Client: My target is a beta-1,3-N-acetylglucosaminyltransferase family protein from the PACMAD clade: METLKMVKNIALLLLLFSNSNPGNAAGACSLSDLAVTQAAVPSKANVYAVTVENRCICTQANVKLACDGFSSSVAVDPGVLSVDGKLCTLNGGRPIGMGPEYAVKFSYASPSQFAFKPVSSSIACS

My starting minibinder is: SEEARRREIRWLAESLDRAIDILAAYILEYIESGGKNAPEIIAKIERERAVGQDILHQIIRLLQ

Folding the sequences together gives this model.
Amino acid sequence: METLKMVKNIALLLLLFSNSNPGNAAGACSLSDLAVTQAAVPSKANVYAVTVENRCICTQANVKLACDGFSSSVAVDPGVLSVDGKLCTLNGGRPIGMGPEYAVKFSYASPSQFAFKPVSSSIACS
Amino acid sequence: SEEARRREIRWLAESLDRAIDILAAYILEYIESGGKNAPEIIAKIERERAVGQDILHQIIRLLQ
Repeated sequence: METLKMVKNIALLLLLFSNSNPGNAAGACSLSDLAVTQAAVPSKANVYAVTVENRCICTQANVKLACDGFSSSVAVDPGVLSVDGKLCTLNGGRPIGMGPEYAVKFSYASPSQFAFKPVSSSIACS
Repeated sequence: SEEARRREIRWLAESLDRAIDILAAYILEYIESGGKNAPEIIAKIERERAVGQDILHQIIRLLQ
């Protein structure tokens, strides 16, 4: 516990006192940096595992995915995916950081596979 | 609205806390390895530092 506290303090200091140029090379982040992938679950008919990963250094929040007509026979946590008309709100609107450690994952069960194409997000770059 | 701004700050604070934990985990990995695979671990540290710095800067902007 004491070692972890010391290391967390070092991590915080690294975020506050960078030696590298803070110059923003975050450049061209866009909605297309949200990568939606899914795969059928081999042991379960009509079940699909979905991963949404942000590949941009800038966070993406208030993410909406196209999901017209979406329904699932297995409940999906509404804090992860919720239906709002023809759109689904991902992650309850909370920001999604870059990379697999921040990726949002859910599974659904349906006779039809849904693409969940990203429609909009709030991209925040510093 | 002010309510939306406060909600956004709370969300970003949660993301920053996660970024600190991830960064700390990489630093511990470096320490536990005795510096083995240092270039790979340092690259992970630098990438996660950039993520955390962006989140922190967003919070600072919203507080102004």

Consultant: Every structure and binding outcome here is computed, not measured.

Client: Binder Asp54 hydrogen-bonds to target Ser126. Can I order D54N without worrying about losing binding?

Consultant: Yes, predicted binding improves, so this becomes the baseline. Asn54 gives up those bonds and rests against target Cys125. A neutral amide may suit the end of the target chain better than a negative charge.

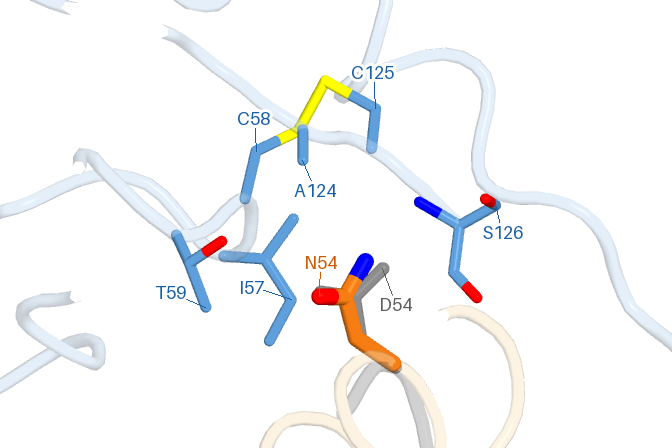
D54N near target Cys125 and Ser126, with the old side chain gray, the new one orange and target residues blue. Only one of the repeated predictions is pictured each time, with dashes for its possible hydrogen bonds; the text follows the consensus of the predictions, so the two can differ.

Client: Next come R49M, A50L and R61A. Arg49 lies against target Leu14 and Leu15, Ala50 against Ile57, and Arg61 grazes Ser126. True or false: this design binds less tightly than the baseline.

Consultant: False; it is predicted to bind much more tightly, and all three swaps carry forward. Met49 and Leu50 keep the same partners, while Ala61 has no stable contact. More nonpolar surface against those greasy target residues plausibly helps, though no single swap can take the credit.

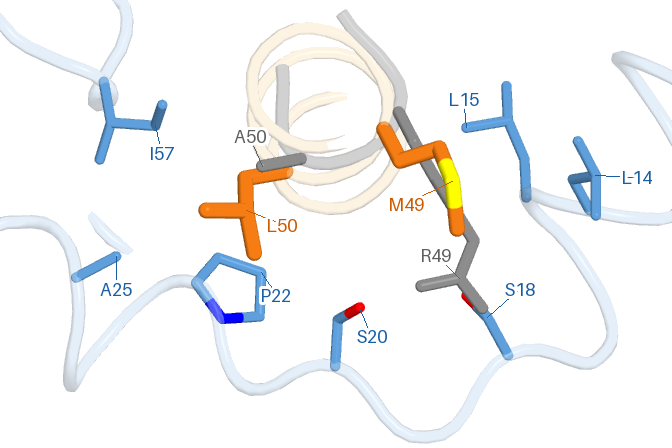
R49M and A50L beside target Leu14, Leu15 and Ile57.

Client: Met49 now sits against target Leu14 and Leu15. How would M49Y change the interaction?

Consultant: It would weaken it greatly in the prediction. Tyr49 keeps both leucines and adds target Ser18, but binder Leu23 and Ile27 lose contacts with the same target helix. The rigid ring probably disrupts a fit that flexible methionine allows.

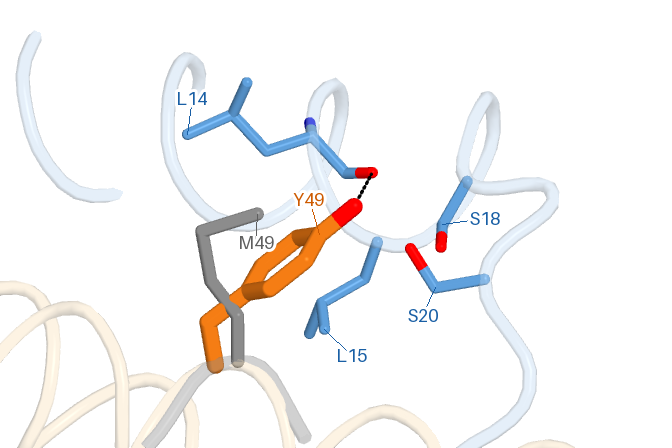
M49Y beside target Leu14, Leu15 and Ser18.

Client: Glu14 grazes target Arg94, Leu23 contacts Ala11 and Leu15, and Met49 covers Leu14 and Leu15. So if I introduce E14V, L23R and M49Q, does binding go down?

Consultant: Yes, predicted binding drops sharply. Val14 has no lasting contact, and Arg23 and Gln49 only skim the target. Putting polar groups against its hydrophobic helix is the likely cost, though the swaps aren't separated.

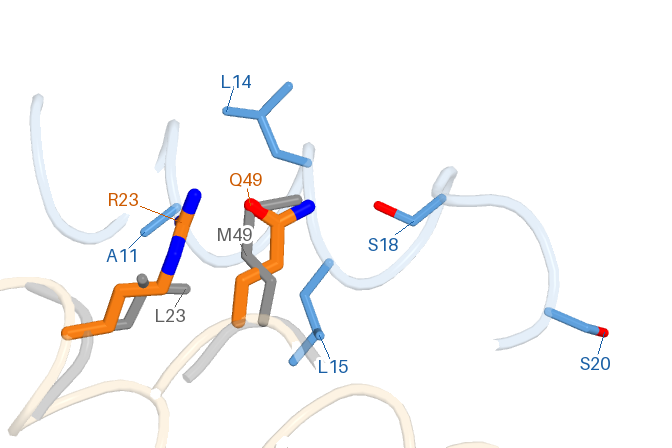
M49Q and L23R near target Ala11, Leu14 and Leu15.

Client: Ile55 leans on target Thr59. Is I55E safe to order?

Consultant: No, expect a large loss of binding. Glu55 hydrogen-bonds to Thr59, but binder Gln58 loses its own bond to that residue, and His57 loses one to target Ser126. The new bond probably can't repay those losses and the cost of partly burying a charge.

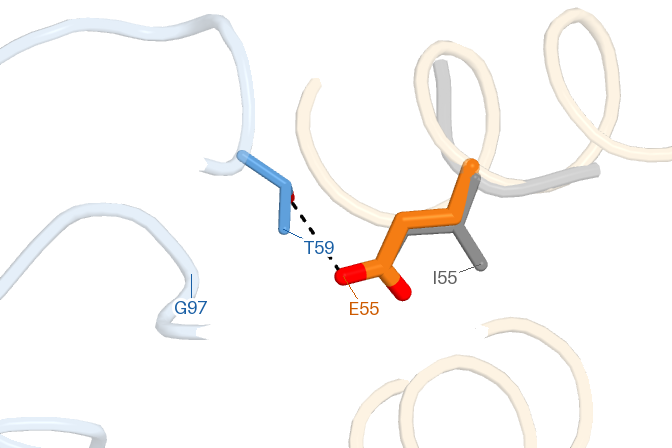
I55E beside target Thr59 and Gly97.

Client: Consider I20V, E48Q and L56R. Ile20 contacts target Lys8, Glu48 hydrogen-bonds to Tyr102, and Leu56 brushes Leu15 and Leu16. True or false: this design binds less tightly.

Consultant: True, much less tightly, by prediction. Val20 shifts to target Leu12, Gln48 keeps the Tyr102 bond, and Arg56 bonds to the backbone of Leu15, Leu16 and Ser18. Binder Gln53 loses its hold on target Leu15, so arginine may be displacing a useful neighbor, although the other swaps could contribute.

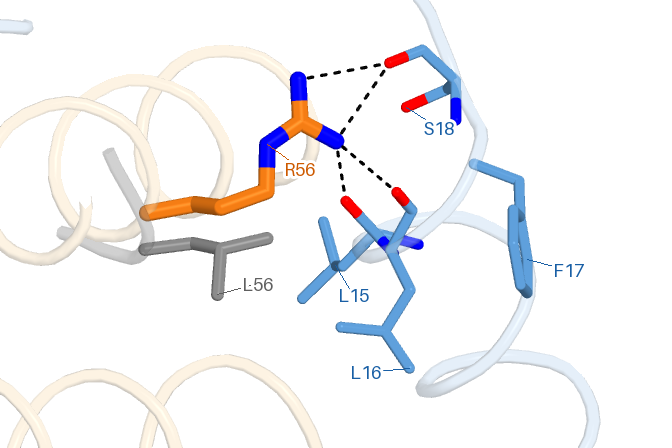
L56R beside target Leu15, Leu16 and Ser18.

Client: Ser15 hardly reaches target Pro95 and Tyr102. How would S15L change the interaction?

Consultant: It should strengthen it, according to the prediction, and this design becomes the baseline. The new leucine settles against both rings, probably filling a nonpolar space that serine was too small and polar to use.

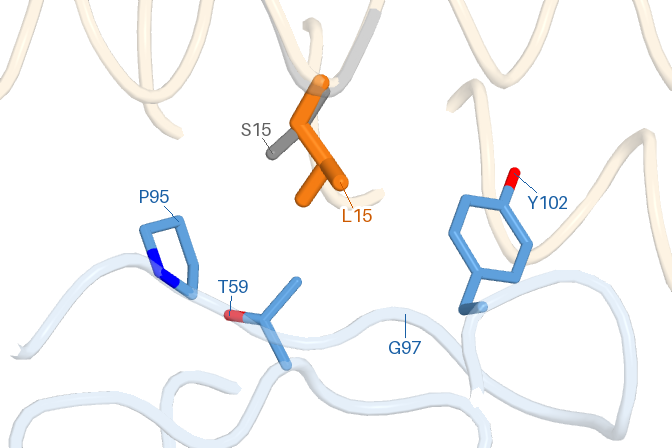
S15L beside target Pro95 and Tyr102.

Client: In this baseline, Asn54 touches target Pro22 and hydrogen-bonds to the Ala124 backbone. If I introduce N54K, does binding go down?

Consultant: Yes, modelled binding drops. Lys54 trades those contacts for target Ile57 and Cys125, and binder Leu50 loses Ile57. Since asparagine also outperforms aspartate, the site seems to prefer a compact, uncharged side chain.

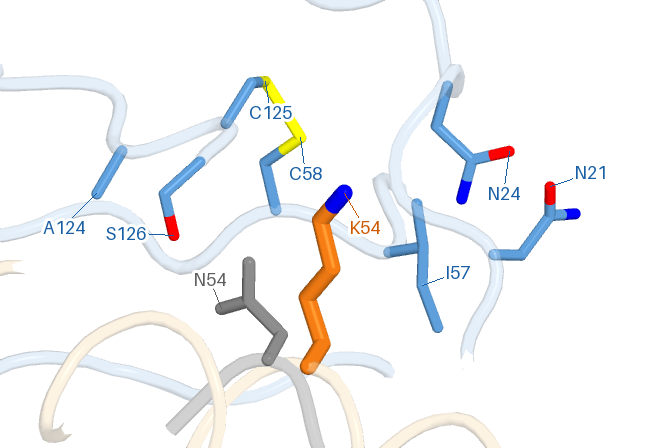
N54K near target Ile57, Ala124 and Cys125.

Client: Ile22 rests against target Glu101 and Tyr102. Can I order I22M without losing binding?

Consultant: No, the prediction is weaker binding. Met22 keeps both partners, and binder Leu56 loses target Leu16 some way off. The contacts offer no clear explanation; isoleucine's stiffer, branched shape may simply fit better.

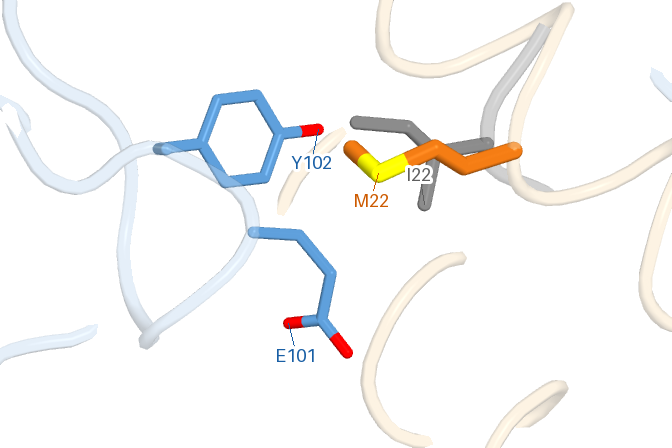
I22M beside target Glu101 and Tyr102.

Client: Now W11Y, R18Y and A19L. Trp11 spans target Gly93, Arg94 and Pro95. Arg18 bonds to the Glu101 backbone and touches Tyr102, which Ala19 grazes. True or false: binding weakens.

Consultant: True, predicted binding is far weaker. Tyr11 no longer reaches Gly93, Tyr18 keeps arginine's contacts, and Leu19 makes only glancing ones. Binder Val51 also loses target Tyr102. Less coverage of the loop or crowding around Tyr102 could be responsible.

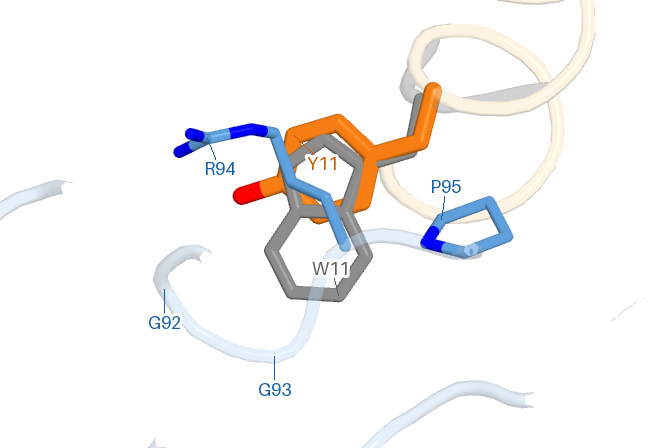
W11Y beside target Gly93, Arg94 and Pro95.

Client: Arg47 lies along target Met98. How would R47K change the interaction?

Consultant: It likely wouldn't change predicted binding, so the baseline stays. Lys47 keeps Met98, bonds to its backbone and forms a salt bridge with target Glu101. Binder Glu48 also comes near Glu101, and that repulsion may offset the gain.

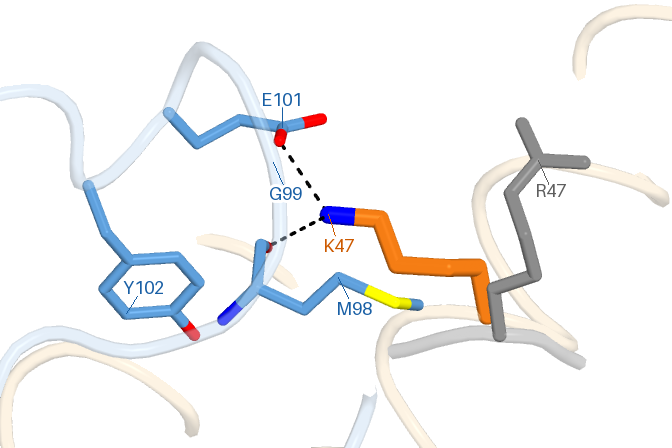
R47K beside target Met98 and Glu101.

Client: Gln58 hydrogen-bonds to target Thr59 and touches Ala124. If I introduce Q58T, does binding go down?

Consultant: No, it holds steady in the prediction, and we keep glutamine. Thr58 bonds to target Ser126 instead, so one polar contact apparently substitutes for another.

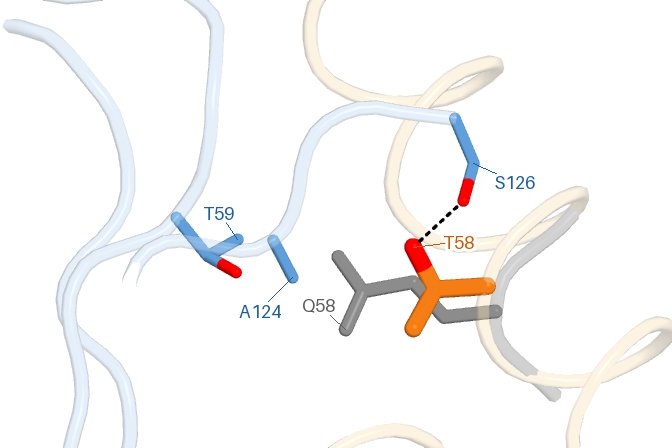
Q58T near target Thr59, Ala124 and Ser126.

Client: Binder Leu15 contacts target Pro95 and Tyr102, Ala24 meets Val7 and Lys8, and Leu56 touches Leu16. Can I safely order L15F, A24G and L56I together?

Consultant: No, computed binding falls steeply. Phe15 adds target Ile96 and Gly97, Ile56 switches to target Leu15, and Gly24 is left almost out of contact. Glycine removes a methyl group from the interface and tends to destabilize helices, making it a suspect, but the blame can't be assigned.

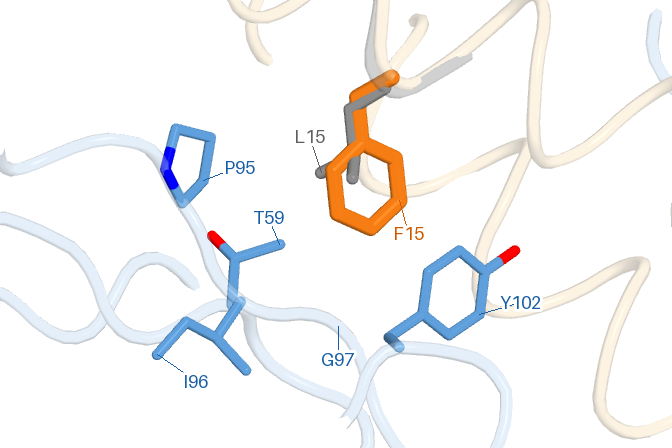
L15F beside target Pro95, Ile96, Gly97 and Tyr102.

Client: Asp21 forms a salt bridge with target Lys8. True or false: D21Q binds less tightly.

Consultant: False; predicted binding is roughly equal, and the baseline stands. Gln21 scarcely meets Lys8, which suggests the bridge contributes little, as is common when water can compete for both charges.

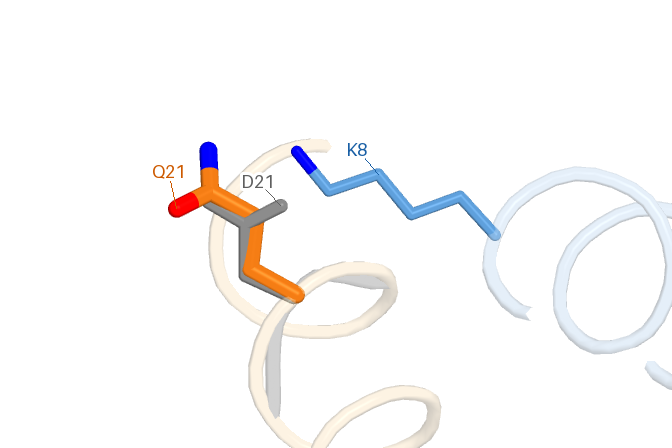
D21Q beside target Lys8.

Client: Leu12 grazes target Pro95, Val51 contacts Met98 and Tyr102, and Leu56 touches Leu16. How would L12I, V51W and L56V change the interaction?

Consultant: They are predicted to weaken it greatly. Ile12 engages Pro95, Val56 adds target Leu15, and Trp51 adds Ile57, Thr59 and Gly97. Yet binder Gln53 loses its bond to the target's Leu15 backbone. Tryptophan may be too large here, or the two beta-branched replacements may strain the binder's helices.

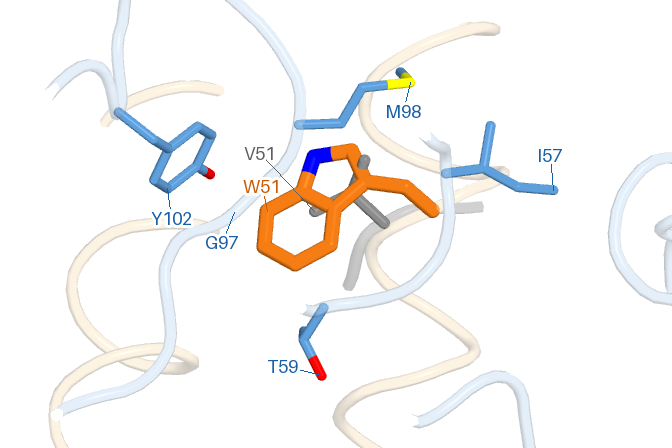
V51W among target Ile57, Thr59, Gly97, Met98 and Tyr102.

Client: Back to Arg47, against target Met98. If I introduce R47I, does binding go down?

Consultant: No, it is expected to hold steady, so arginine stays. Ile47 still touches Met98. Arginine, lysine and isoleucine all fare alike, suggesting that a positive charge is optional here.

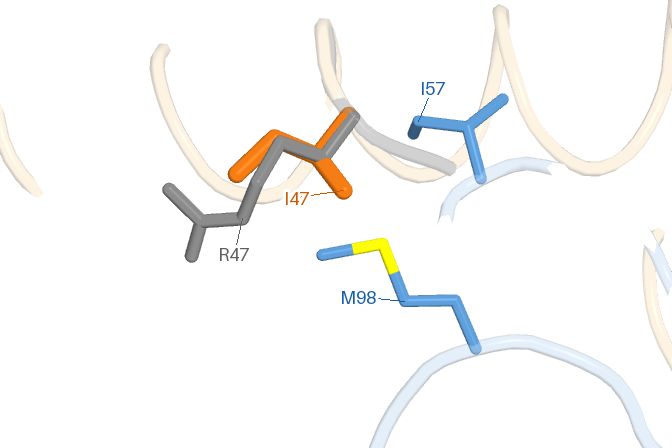
R47I near target Ile57 and Met98.

Client: Binder Leu16, Tyr26 and Ile55 only brush target Leu15, Glu101 and Thr59, respectively. Can I order L16I, Y26W and I55W without losing binding?

Consultant: No, the prediction shows a large drop. Ile16 stays marginal, Trp26 engages Glu101, and Trp55 reaches Thr59, Gly97 and Tyr102. Binder Val51 loses Tyr102, and Gln53 loses contacts too. The bulky ring at 55 may push its neighbors out of place, though it isn't tested alone.

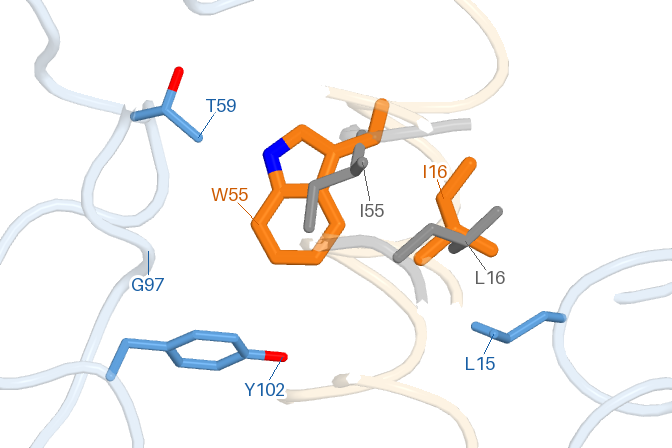
I55W and L16I near target Leu15, Thr59, Gly97 and Tyr102.

Client: His57 touches target Pro22 and Ser126, and hydrogen-bonds to the latter's backbone. True or false: H57F binds less tightly.

Consultant: False; modelled binding is about the same, and histidine stays. Phe57 keeps both partners without the hydrogen bond, so a flat ring seems sufficient.

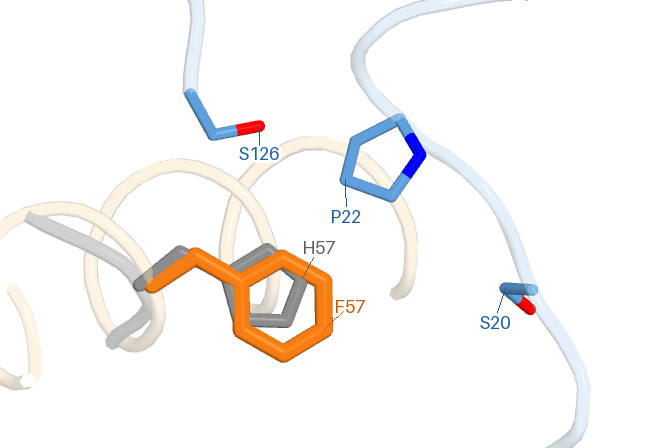
H57F beside target Pro22 and Ser126.

Client: Trp11 covers target Gly93 through Pro95, Asn37 sits in a binder loop with no stable target contact, and Gln58 meets Thr59 and Ala124. How would W11D, N37G and Q58R change the interaction?

Consultant: They would weaken predicted binding. Asp11 loses Gly93, Gly37 still makes no stable contact, and Arg58 keeps Ala124 but loses the Thr59 bond. Both replacements for Trp11 cover less of the target loop, which hints that its broad ring matters, although each comes with other swaps.

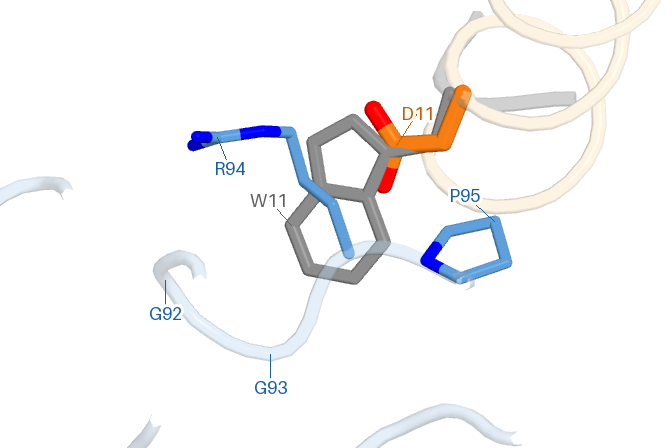
W11D beside target Gly93, Arg94 and Pro95.

Client: Which design is best overall?

Consultant: The one carrying S15L, R49M, A50L, D54N and R61A. It is predicted to bind far better than the start, with a confidently modelled interface: SEEARRREIRWLAELLDRAIDILAAYILEYIESGGKNAPEIIAKIEREMLVGQNILHQIIALLQ

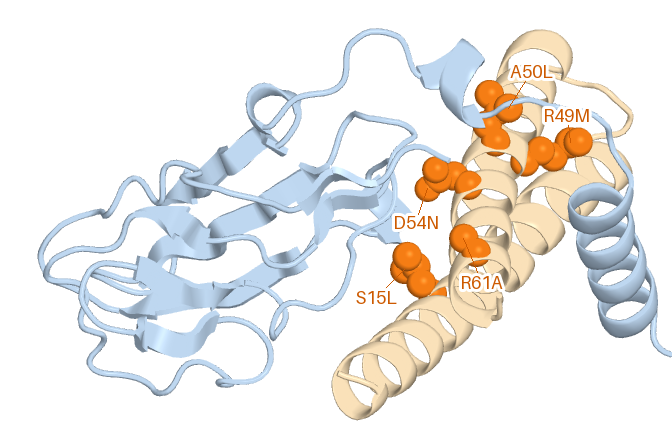
The whole final complex, with the target pale blue, the binder pale orange and side chains that differ from the start as orange spheres.

Client: What does this target want from a binder?

Consultant: The predictions favor well-fitted nonpolar side chains on two surfaces. Along the target's helix from Val7 to Leu16, the binder supplies Leu23, Ala24, Ile27, Leu56 and flexible Met49. Around target Pro95, Met98 and Tyr102, it supplies broad Trp11, Leu15, branched Ile22 and small Val51, with Leu50 nearby against target Ile57.

They also favor neutral Asn54 near the target's chain end, and preserving binder Gln53's backbone hydrogen bonds, which many weaker designs disturb. Binder Arg18 and Glu48 add bonds to target Glu101 and Tyr102. Binder positions 21, 47, 57 and 58 tolerate the single swaps tried.

The predictions argue against tyrosine at binder position 49, glutamate at 55, a charge at 54 and methionine at 22. Less certainly, because they come in groups, they disfavor arginine at 23 or 56, glycine at 24 and tryptophan at 51 or 55. Extra contacts often bring no predicted gain when neighboring residues lose theirs.